The target was an ABC transporter ATPase from Imperialibacter.

Target sequence: MFIPFDQMQDTSRLWVYQCDRFLTDEQVEWLSGSLTSFLDSWKAHNQPLTSSFIIENKVFVIIAVDEASYGASGCSIDASVHELQILQEKLKVDFFTRDTVIFKNGQSLERVKLQEIKPKVVSGELEADSLVFNTLISTKEDLKVNWLVAAGDTWLKRYFKTAHTFQ

Starting binder sequence: QNFAELFEILFELFEDALKDYEEAQRNGDEAATEEAERDIRELMQQIVQLAQEMMYKMRQQQQ

Predicted complex (target, then binder):
Amino acid sequence: MFIPFDQMQDTSRLWVYQCDRFLTDEQVEWLSGSLTSFLDSWKAHNQPLTSSFIIENKVFVIIAVDEASYGASGCSIDASVHELQILQEKLKVDFFTRDTVIFKNGQSLERVKLQEIKPKVVSGELEADSLVFNTLISTKEDLKVNWLVAAGDTWLKRYFKTAHTFQ
Amino acid sequence: QNFAELFEILFELFEDALKDYEEAQRNGDEAATEEAERDIRELMQQIVQLAQEMMYKMRQQQQ
């Protein structure tokens, strides 16, 4: 059963999917309608599954599920993956991109490939205080406090530890 | 898509986190131990997610 995202409890479990490109407004609208229909019909153990989504920055799809009515399981991730595989074919995009990290510089968003991170840190283009979207968040509470964070506060900190010794 | 290269990048970071964990334990540094454990968990999540992407894409190519 779909409900508006702002009505989901803070304990709701999240899955973050990242698109290989920024979506157009038309694609976001179509995707929103498709996800609403999917989540509204979604059931687990013959009970409606309270769920929602948001599309952030036209590039992140975040699925939220209320686990208070059933135990945490892999069934929820499998179902959302299956639906996104169907939708990505229709949109001609890839929602399962894991080879890029997205940074925010002022009002601009930059997609940076994993291979490019170390060179950009060495050049000074990326710093520990560079803002990054943390795609590892797993609850709605995390989205409130740990979504857009300093790179030095994430697993990316390991790129900065040695570089500070001589600067 | 070069998954081998991407895994190498993540594994190098993971090994670095393991070295920090071992050093923190030898020093009895509980705060450094907890920080290294958090990094290990996050890097494991990244590695698992990359493996899932690889599996999904390999399955699609078979069809």

All structures were computer models, and effects on binding were predicted by scoring them, not measured.

## Trial 1: L50A

Leu50, in the binder's second helix, only grazed target Arg98 before it was shortened to alanine. The variant was predicted to bind worse, so the starting design remained the incumbent. Ala50 still grazed Arg98. Elsewhere, binder Glu53 gained a salt bridge to that arginine, while binder Leu6 and Asp39 lost packing against target Asp99 and Arg158, respectively. Leucine's bulk may have helped seat the helices.

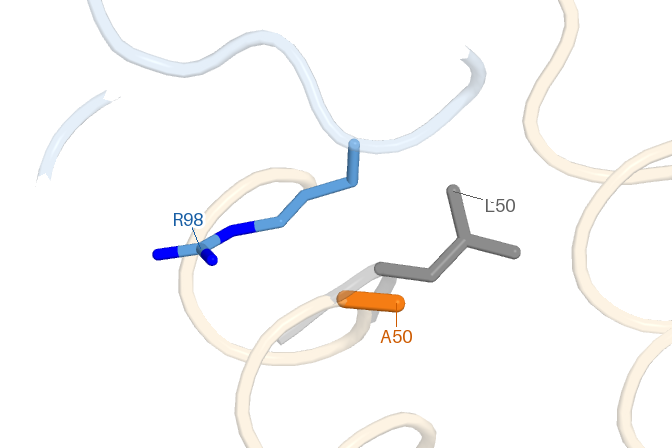
L50A beside target Arg98, with the old side chain gray, the new one orange and the target blue. Each close-up shows one of several predicted models, with close polar atoms joined by dashes; some don't hold up in repeat predictions, and the text doesn't count them.

## Trial 2: E5Y

Tyrosine replaced Glu5, which rested against target Gln115 from the binder's first helix. Predicted binding was weaker, and the change was dropped. Tyr5 lay against the same glutamine, so the contacts did not explain the loss.

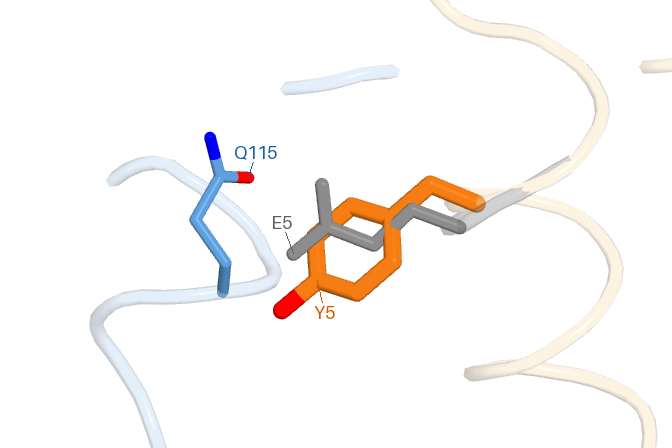
E5Y beside target Gln115.

## Trial 3: L43V

Leu43, in the binder's second helix, packed against target Trp155 and was changed to valine. The modelled interface deteriorated, and leucine stayed. Val43 hardly reached the tryptophan, although binder Leu10 now met it. The shorter side chain probably covered the aromatic ring less well.

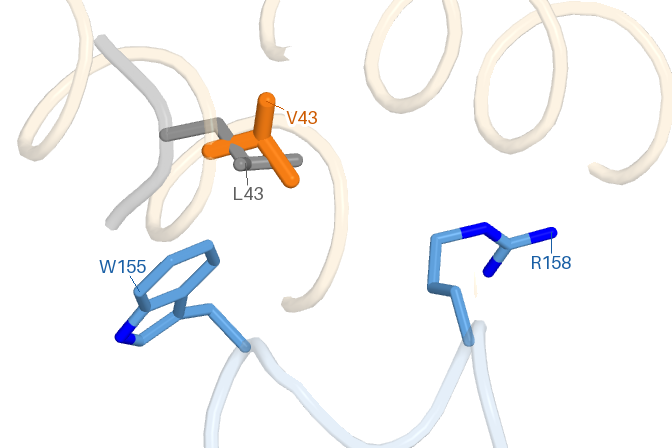
L43V with target Trp155 and Arg158.

## Trial 4: E5R

Binder Glu5, the neighbor of target Gln115, was changed to arginine, reversing its charge. This was computed to be unfavorable and was discarded. Arg5 found no lasting partner, and binder Glu53 came near the like-charged target Asp99. Since tyrosine had also lost ground, glutamate's acidic group may have been useful here.

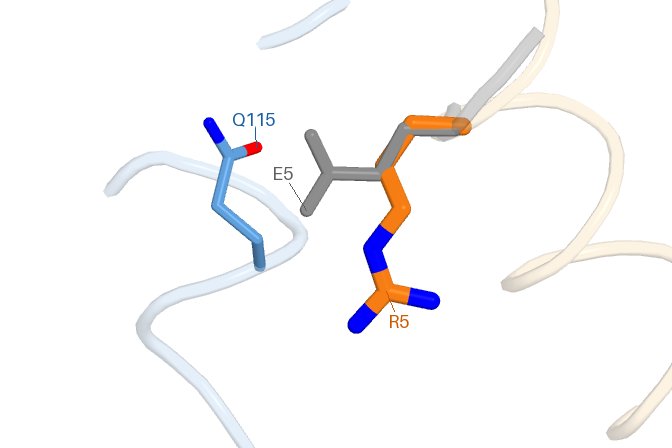
E5R with target Gln115.

## Trial 5: E42W

Tryptophan replaced Glu42, which reached from the binder's second helix to touch target Leu136 and Trp155 and hydrogen-bond to the Trp155 backbone. The variant was predicted to bind far worse and was set aside. It could not be placed reliably on the target, so its contacts were unknown. Putting a bulky ring at a backbone hydrogen-bonding site was a plausible cause.

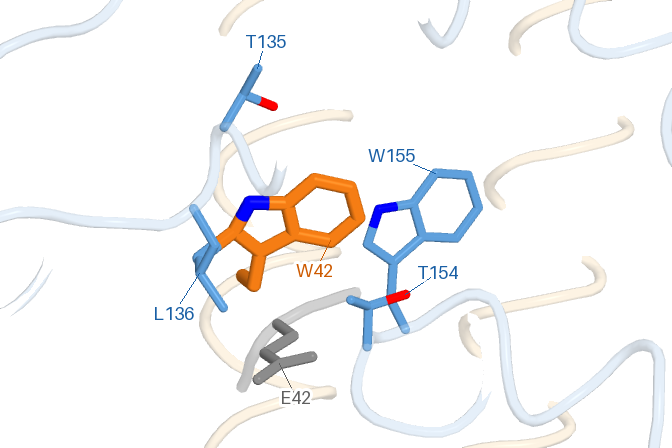
E42W with target Thr135, Leu136, Thr154 and Trp155.

## Trial 6: Y56M

Tyr56, late in the binder's second helix, lay against target Val81 and Phe96 and was changed to methionine. The modelled interface improved, and this variant became the incumbent. Met56 kept the Phe96 contact and reached target Gln85 in place of Val81. A flexible nonpolar chain may have fitted beside Phe96 more easily than the rigid phenol ring.

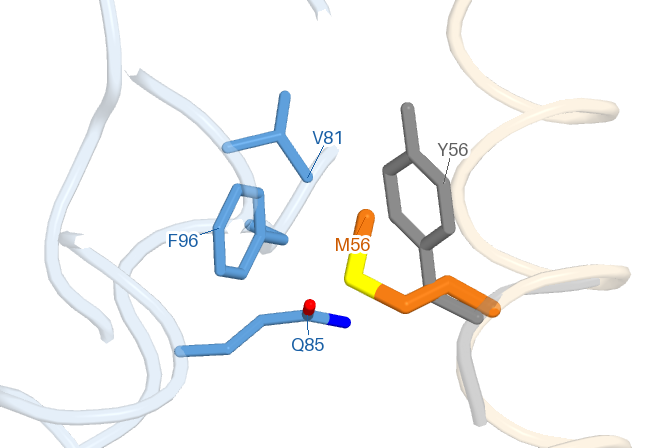
Y56M among target Val81, Gln85 and Phe96.

## Trial 7: D39W

Asp39, in the binder's second helix, formed salt bridges with target Lys157 and Arg158 before tryptophan replaced it. Predicted binding was far weaker, and the incumbent stood. The binder shifted, with Trp39 lying against target Leu136, and binder Glu5 and Leu6 lost their contacts around target Asp99, Leu114 and Gln115. The missing salt bridges had probably helped hold the binder in register.

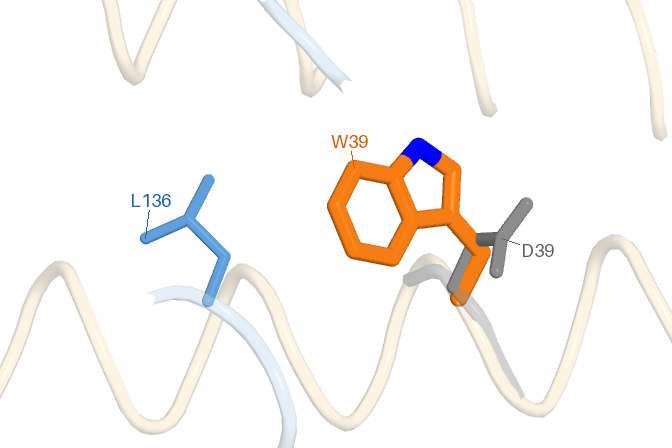
D39W near target Leu136, with the old binder superimposed on the new pose.

## Trial 8: D16N

Asp16, in the binder's first helix, paired with target Arg158 and was changed to its neutral counterpart, asparagine. Predicted binding was about the same, so aspartate stayed. Asn16 gave up the salt bridge and hydrogen-bonded to the backbone of target Thr165. That bond may have compensated, or the binder's other acids near Arg158 may have sufficed.

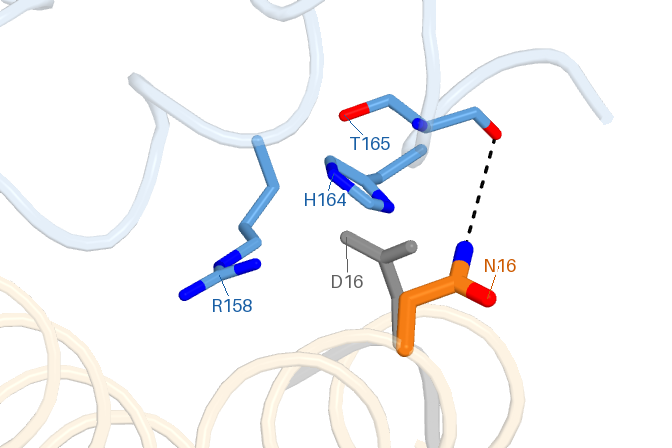
D16N with target Arg158, His164 and Thr165.

## Trial 9: D39E

Binder Asp39, the partner of target Lys157 and Arg158, was lengthened by one methylene to glutamate. The variant was far inferior by the score and was not kept. Glu39 preserved both salt bridges, but binder Asp16 lost its bridge to Arg158 and binder Met56 left target Gln85. Charge alone appeared insufficient: aspartate's short reach probably mattered to the surrounding geometry.

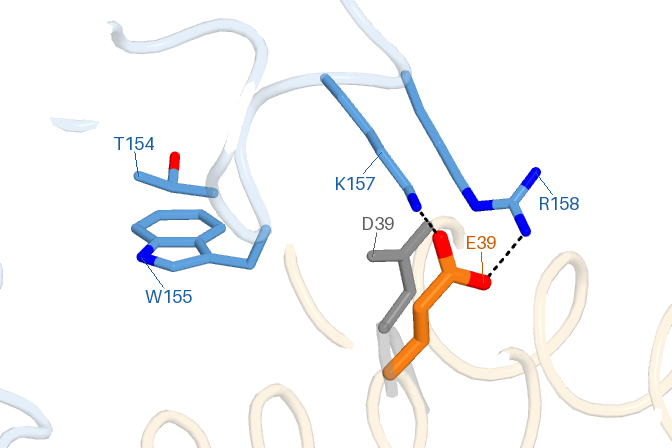
D39E with target Thr154, Trp155, Lys157 and Arg158.

## Trial 10: M56L

Leucine replaced binder Met56, which touched target Gln85 and Phe96. The two designs were about level by the score, and methionine was retained. Leu56 met target Val81 and Phe96, as tyrosine had. This suggested that the earlier gain came from having an aliphatic side chain beside Phe96 more than from reaching Gln85.

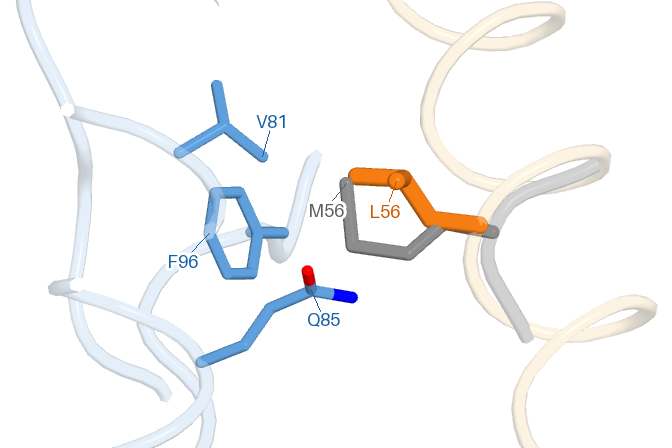
M56L among target Val81, Gln85 and Phe96.

## Trial 11: L50F

Binder Leu50, still in only glancing contact with target Arg98, was enlarged to phenylalanine. The modelled interface deteriorated sharply, and the change was rejected. Phe50 lay more fully against Arg98, while binder Met56 moved from target Gln85 to Val81. The ring may have disturbed the seating of the helix, though these modest shifts did not account for so large a loss.

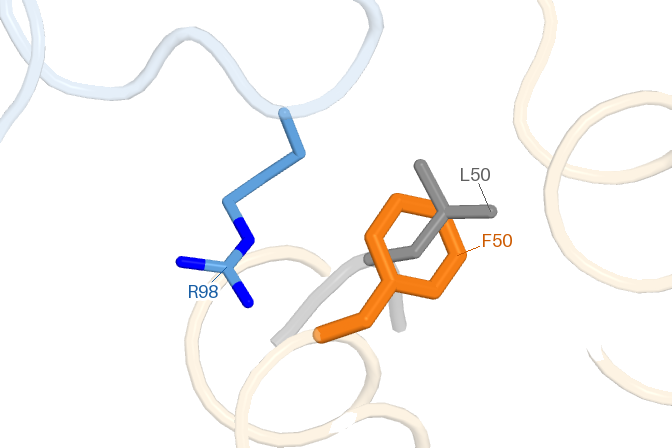
L50F beside target Arg98.

## Trial 12: Q60H

Gln60, at the end of the binder's second helix, brushed target Gln85 and Gln88 and was changed to histidine. The change was computed to be roughly neutral and was not carried forward. His60 only skimmed target Glu89, consistent with a position too peripheral to contribute much.

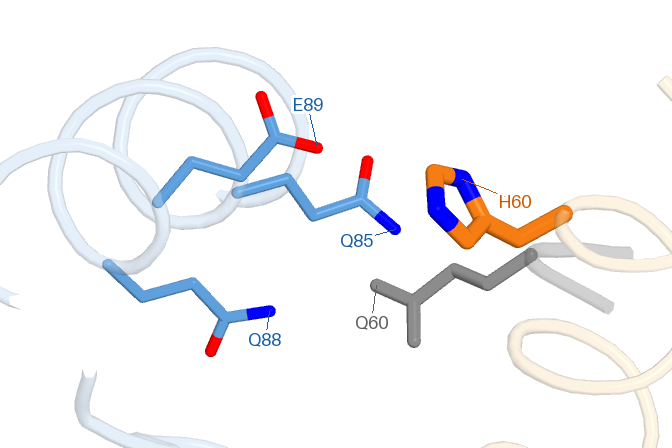
Q60H near target Gln85, Gln88 and Glu89.

## Trial 13: Q45Y

Tyrosine replaced Gln45, which leaned on target Leu136 from the binder's second helix. Predicted binding hardly moved, leaving the incumbent in place. Tyr45 touched the same leucine and found no further partner, so the larger ring apparently added little.

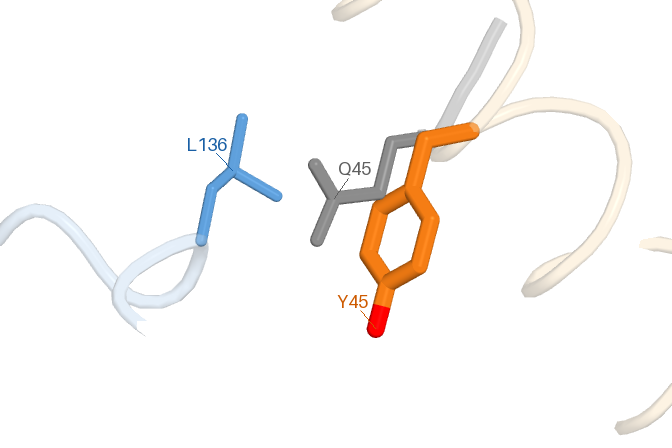
Q45Y beside target Leu136.

## Trial 14: L43F

Binder Leu43, seated against target Trp155, was changed to phenylalanine. This was computed to be highly unfavorable, and leucine was kept. No dependable binding arrangement emerged from which to read contacts. Together with the valine result, this suggested a closely fitted space that valine underfilled and phenylalanine crowded.

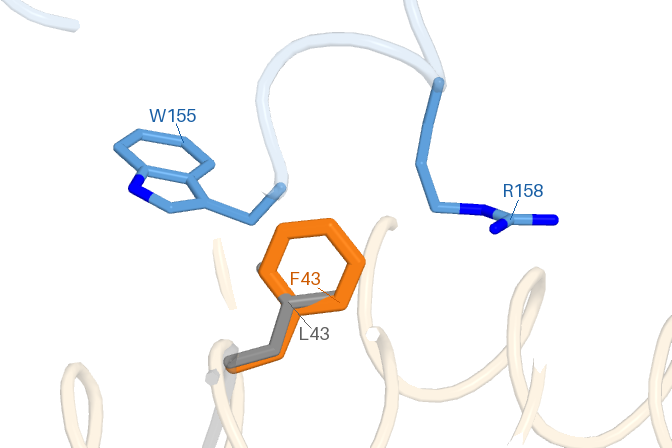
L43F with target Trp155 and Arg158, the variant superimposed on the earlier design's pose.

## Trial 15: E53W

Glu53, in the binder's second helix, was changed to tryptophan. The glutamate had touched target Phe96 and Thr97, hydrogen-bonded to the Arg98 backbone and sat near the like-charged Asp94. The variant was predicted to bind better and became the incumbent, now carrying Y56M and E53W.

Trp53 hydrogen-bonded to target Asp94 and spread across Asp94, Phe96, Thr97, Arg98 and Asp99. The backbone bond was gone, as was the contact between binder Met56 and target Gln85. The indole probably more than repaid these losses by covering the loop and offering Asp94 a hydrogen-bond donor in place of a repelling charge.

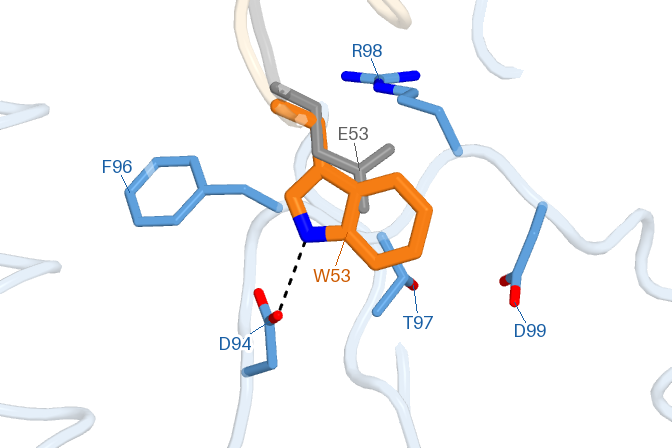
E53W with target Asp94, Phe96, Thr97, Arg98 and Asp99.

## Trial 16: N2D

Asn2, in the loop at the binder's amino terminus, had no persistent target contact and was changed to aspartate. The modelled interface was essentially unchanged, and asparagine stayed. Asp2 also lacked a partner, so the added charge was probably too remote to matter.

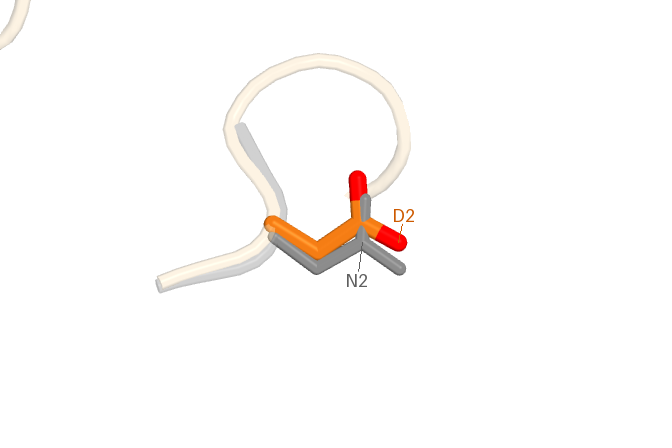
N2D, with no target residue near enough to be drawn.

## Trial 17: L6R

Arginine replaced Leu6, which lay against target Asp99 and Leu114 from the binder's first helix. The variant was predicted to bind about as well as the incumbent and was not adopted. Arg6 kept both contacts and added a salt bridge to Asp99 and a hydrogen bond to target Gln115. It also approached the positive target Lys113, and binder Glu5 lost its packing against Gln115, so gains and costs may have cancelled.

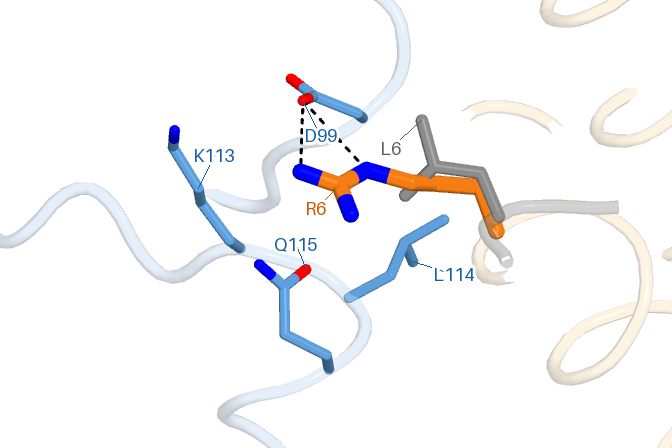
L6R among target Asp99, Lys113, Leu114 and Gln115.

## Trial 18: Q60T

Binder Gln60, now just skirting target Gln88, was changed to threonine. The result was comparable by the score, and the incumbent held. Like histidine, Thr60 made only faint contact with target Glu89, again suggesting a tolerant edge position.

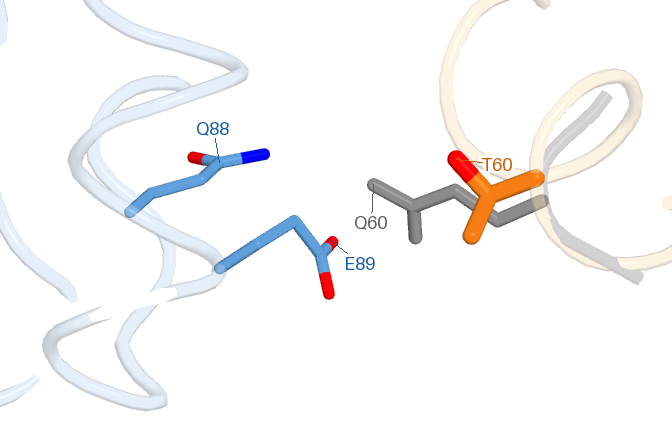
Q60T near target Gln88 and Glu89.

## Trial 19: L50Q

Binder Leu50, which in this incumbent packed against target Arg98, was changed to glutamine. Predicted binding was much weaker, and the change was dropped. Gln50 kept the packing and hydrogen-bonded to the Arg98 backbone. Although other new contacts appeared, binder Trp53 lost both its hydrogen bond and its packing with target Asp94, and binder Gln49 no longer rested on Arg98. With alanine and phenylalanine also inferior, leucine's size and nonpolar character seemed to keep its neighbors well placed.

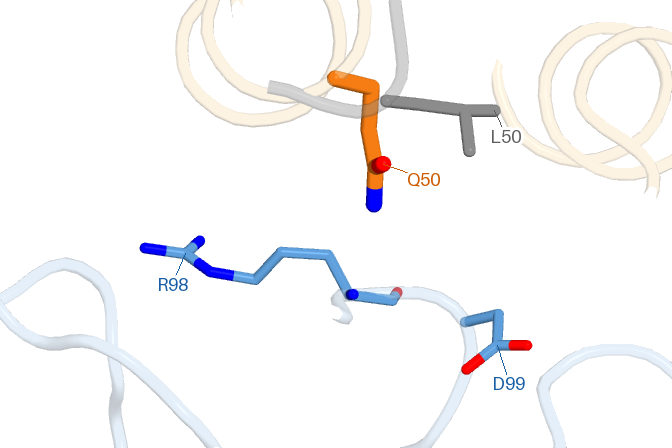
L50Q with target Arg98 and Asp99.

## The resulting design

The best design overall came from trial 15 and carried Y56M and E53W. It was predicted to bind far better than the starting binder, and its interface was modelled with confidence.

Final binder sequence: QNFAELFEILFELFEDALKDYEEAQRNGDEAATEEAERDIRELMQQIVQLAQWMMMKMRQQQQ

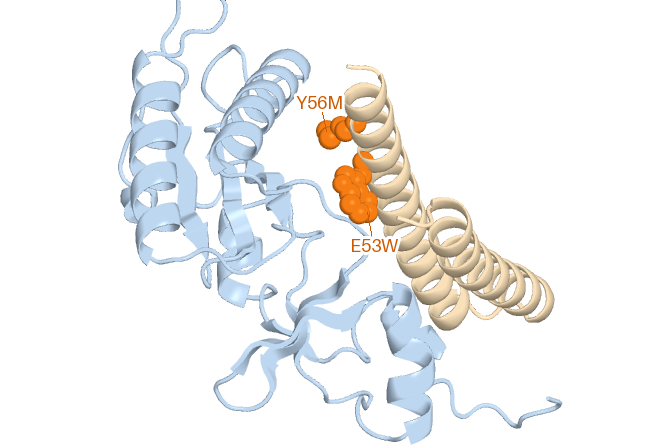
The final complex, with the target pale blue, the binder pale orange and the changed side chains, Trp53 and Met56, as orange spheres.

## What the predictions favored

Along the target loop from Asp94 to Asp99, the predictions favored tryptophan over glutamate at binder position 53, giving broad coverage and a hydrogen bond to Asp94. Beside target Phe96, they favored an aliphatic residue at binder position 56, with methionine and leucine about equal. Leucine was the best residue tried at binder position 50, by target Arg98, and at position 43, against target Trp155.

The target's basic patch of Lys157, Arg158 and Lys161 was met by binder acids. Position 39 favored aspartate specifically, whereas Asp16 could be neutralized at little predicted cost. Glutamate was preferred at binder position 42, bonded to the target Trp155 backbone, and at position 5, beside target Gln115. Binder Ile9, Leu10 and Leu13 supplied nonpolar packing around target Leu114, Trp155 and Tyr159, but were never varied.

The predictions argued against resizing binder Leu43 or Leu50, making Leu50 polar, lengthening Asp39, or putting tryptophan at position 39 or 42. The changes tried at binder positions 2, 6, 45 and 60 made little difference. An added hydrogen bond or salt bridge did not ensure stronger predicted binding, and had to be weighed against the neighboring contacts lost with it.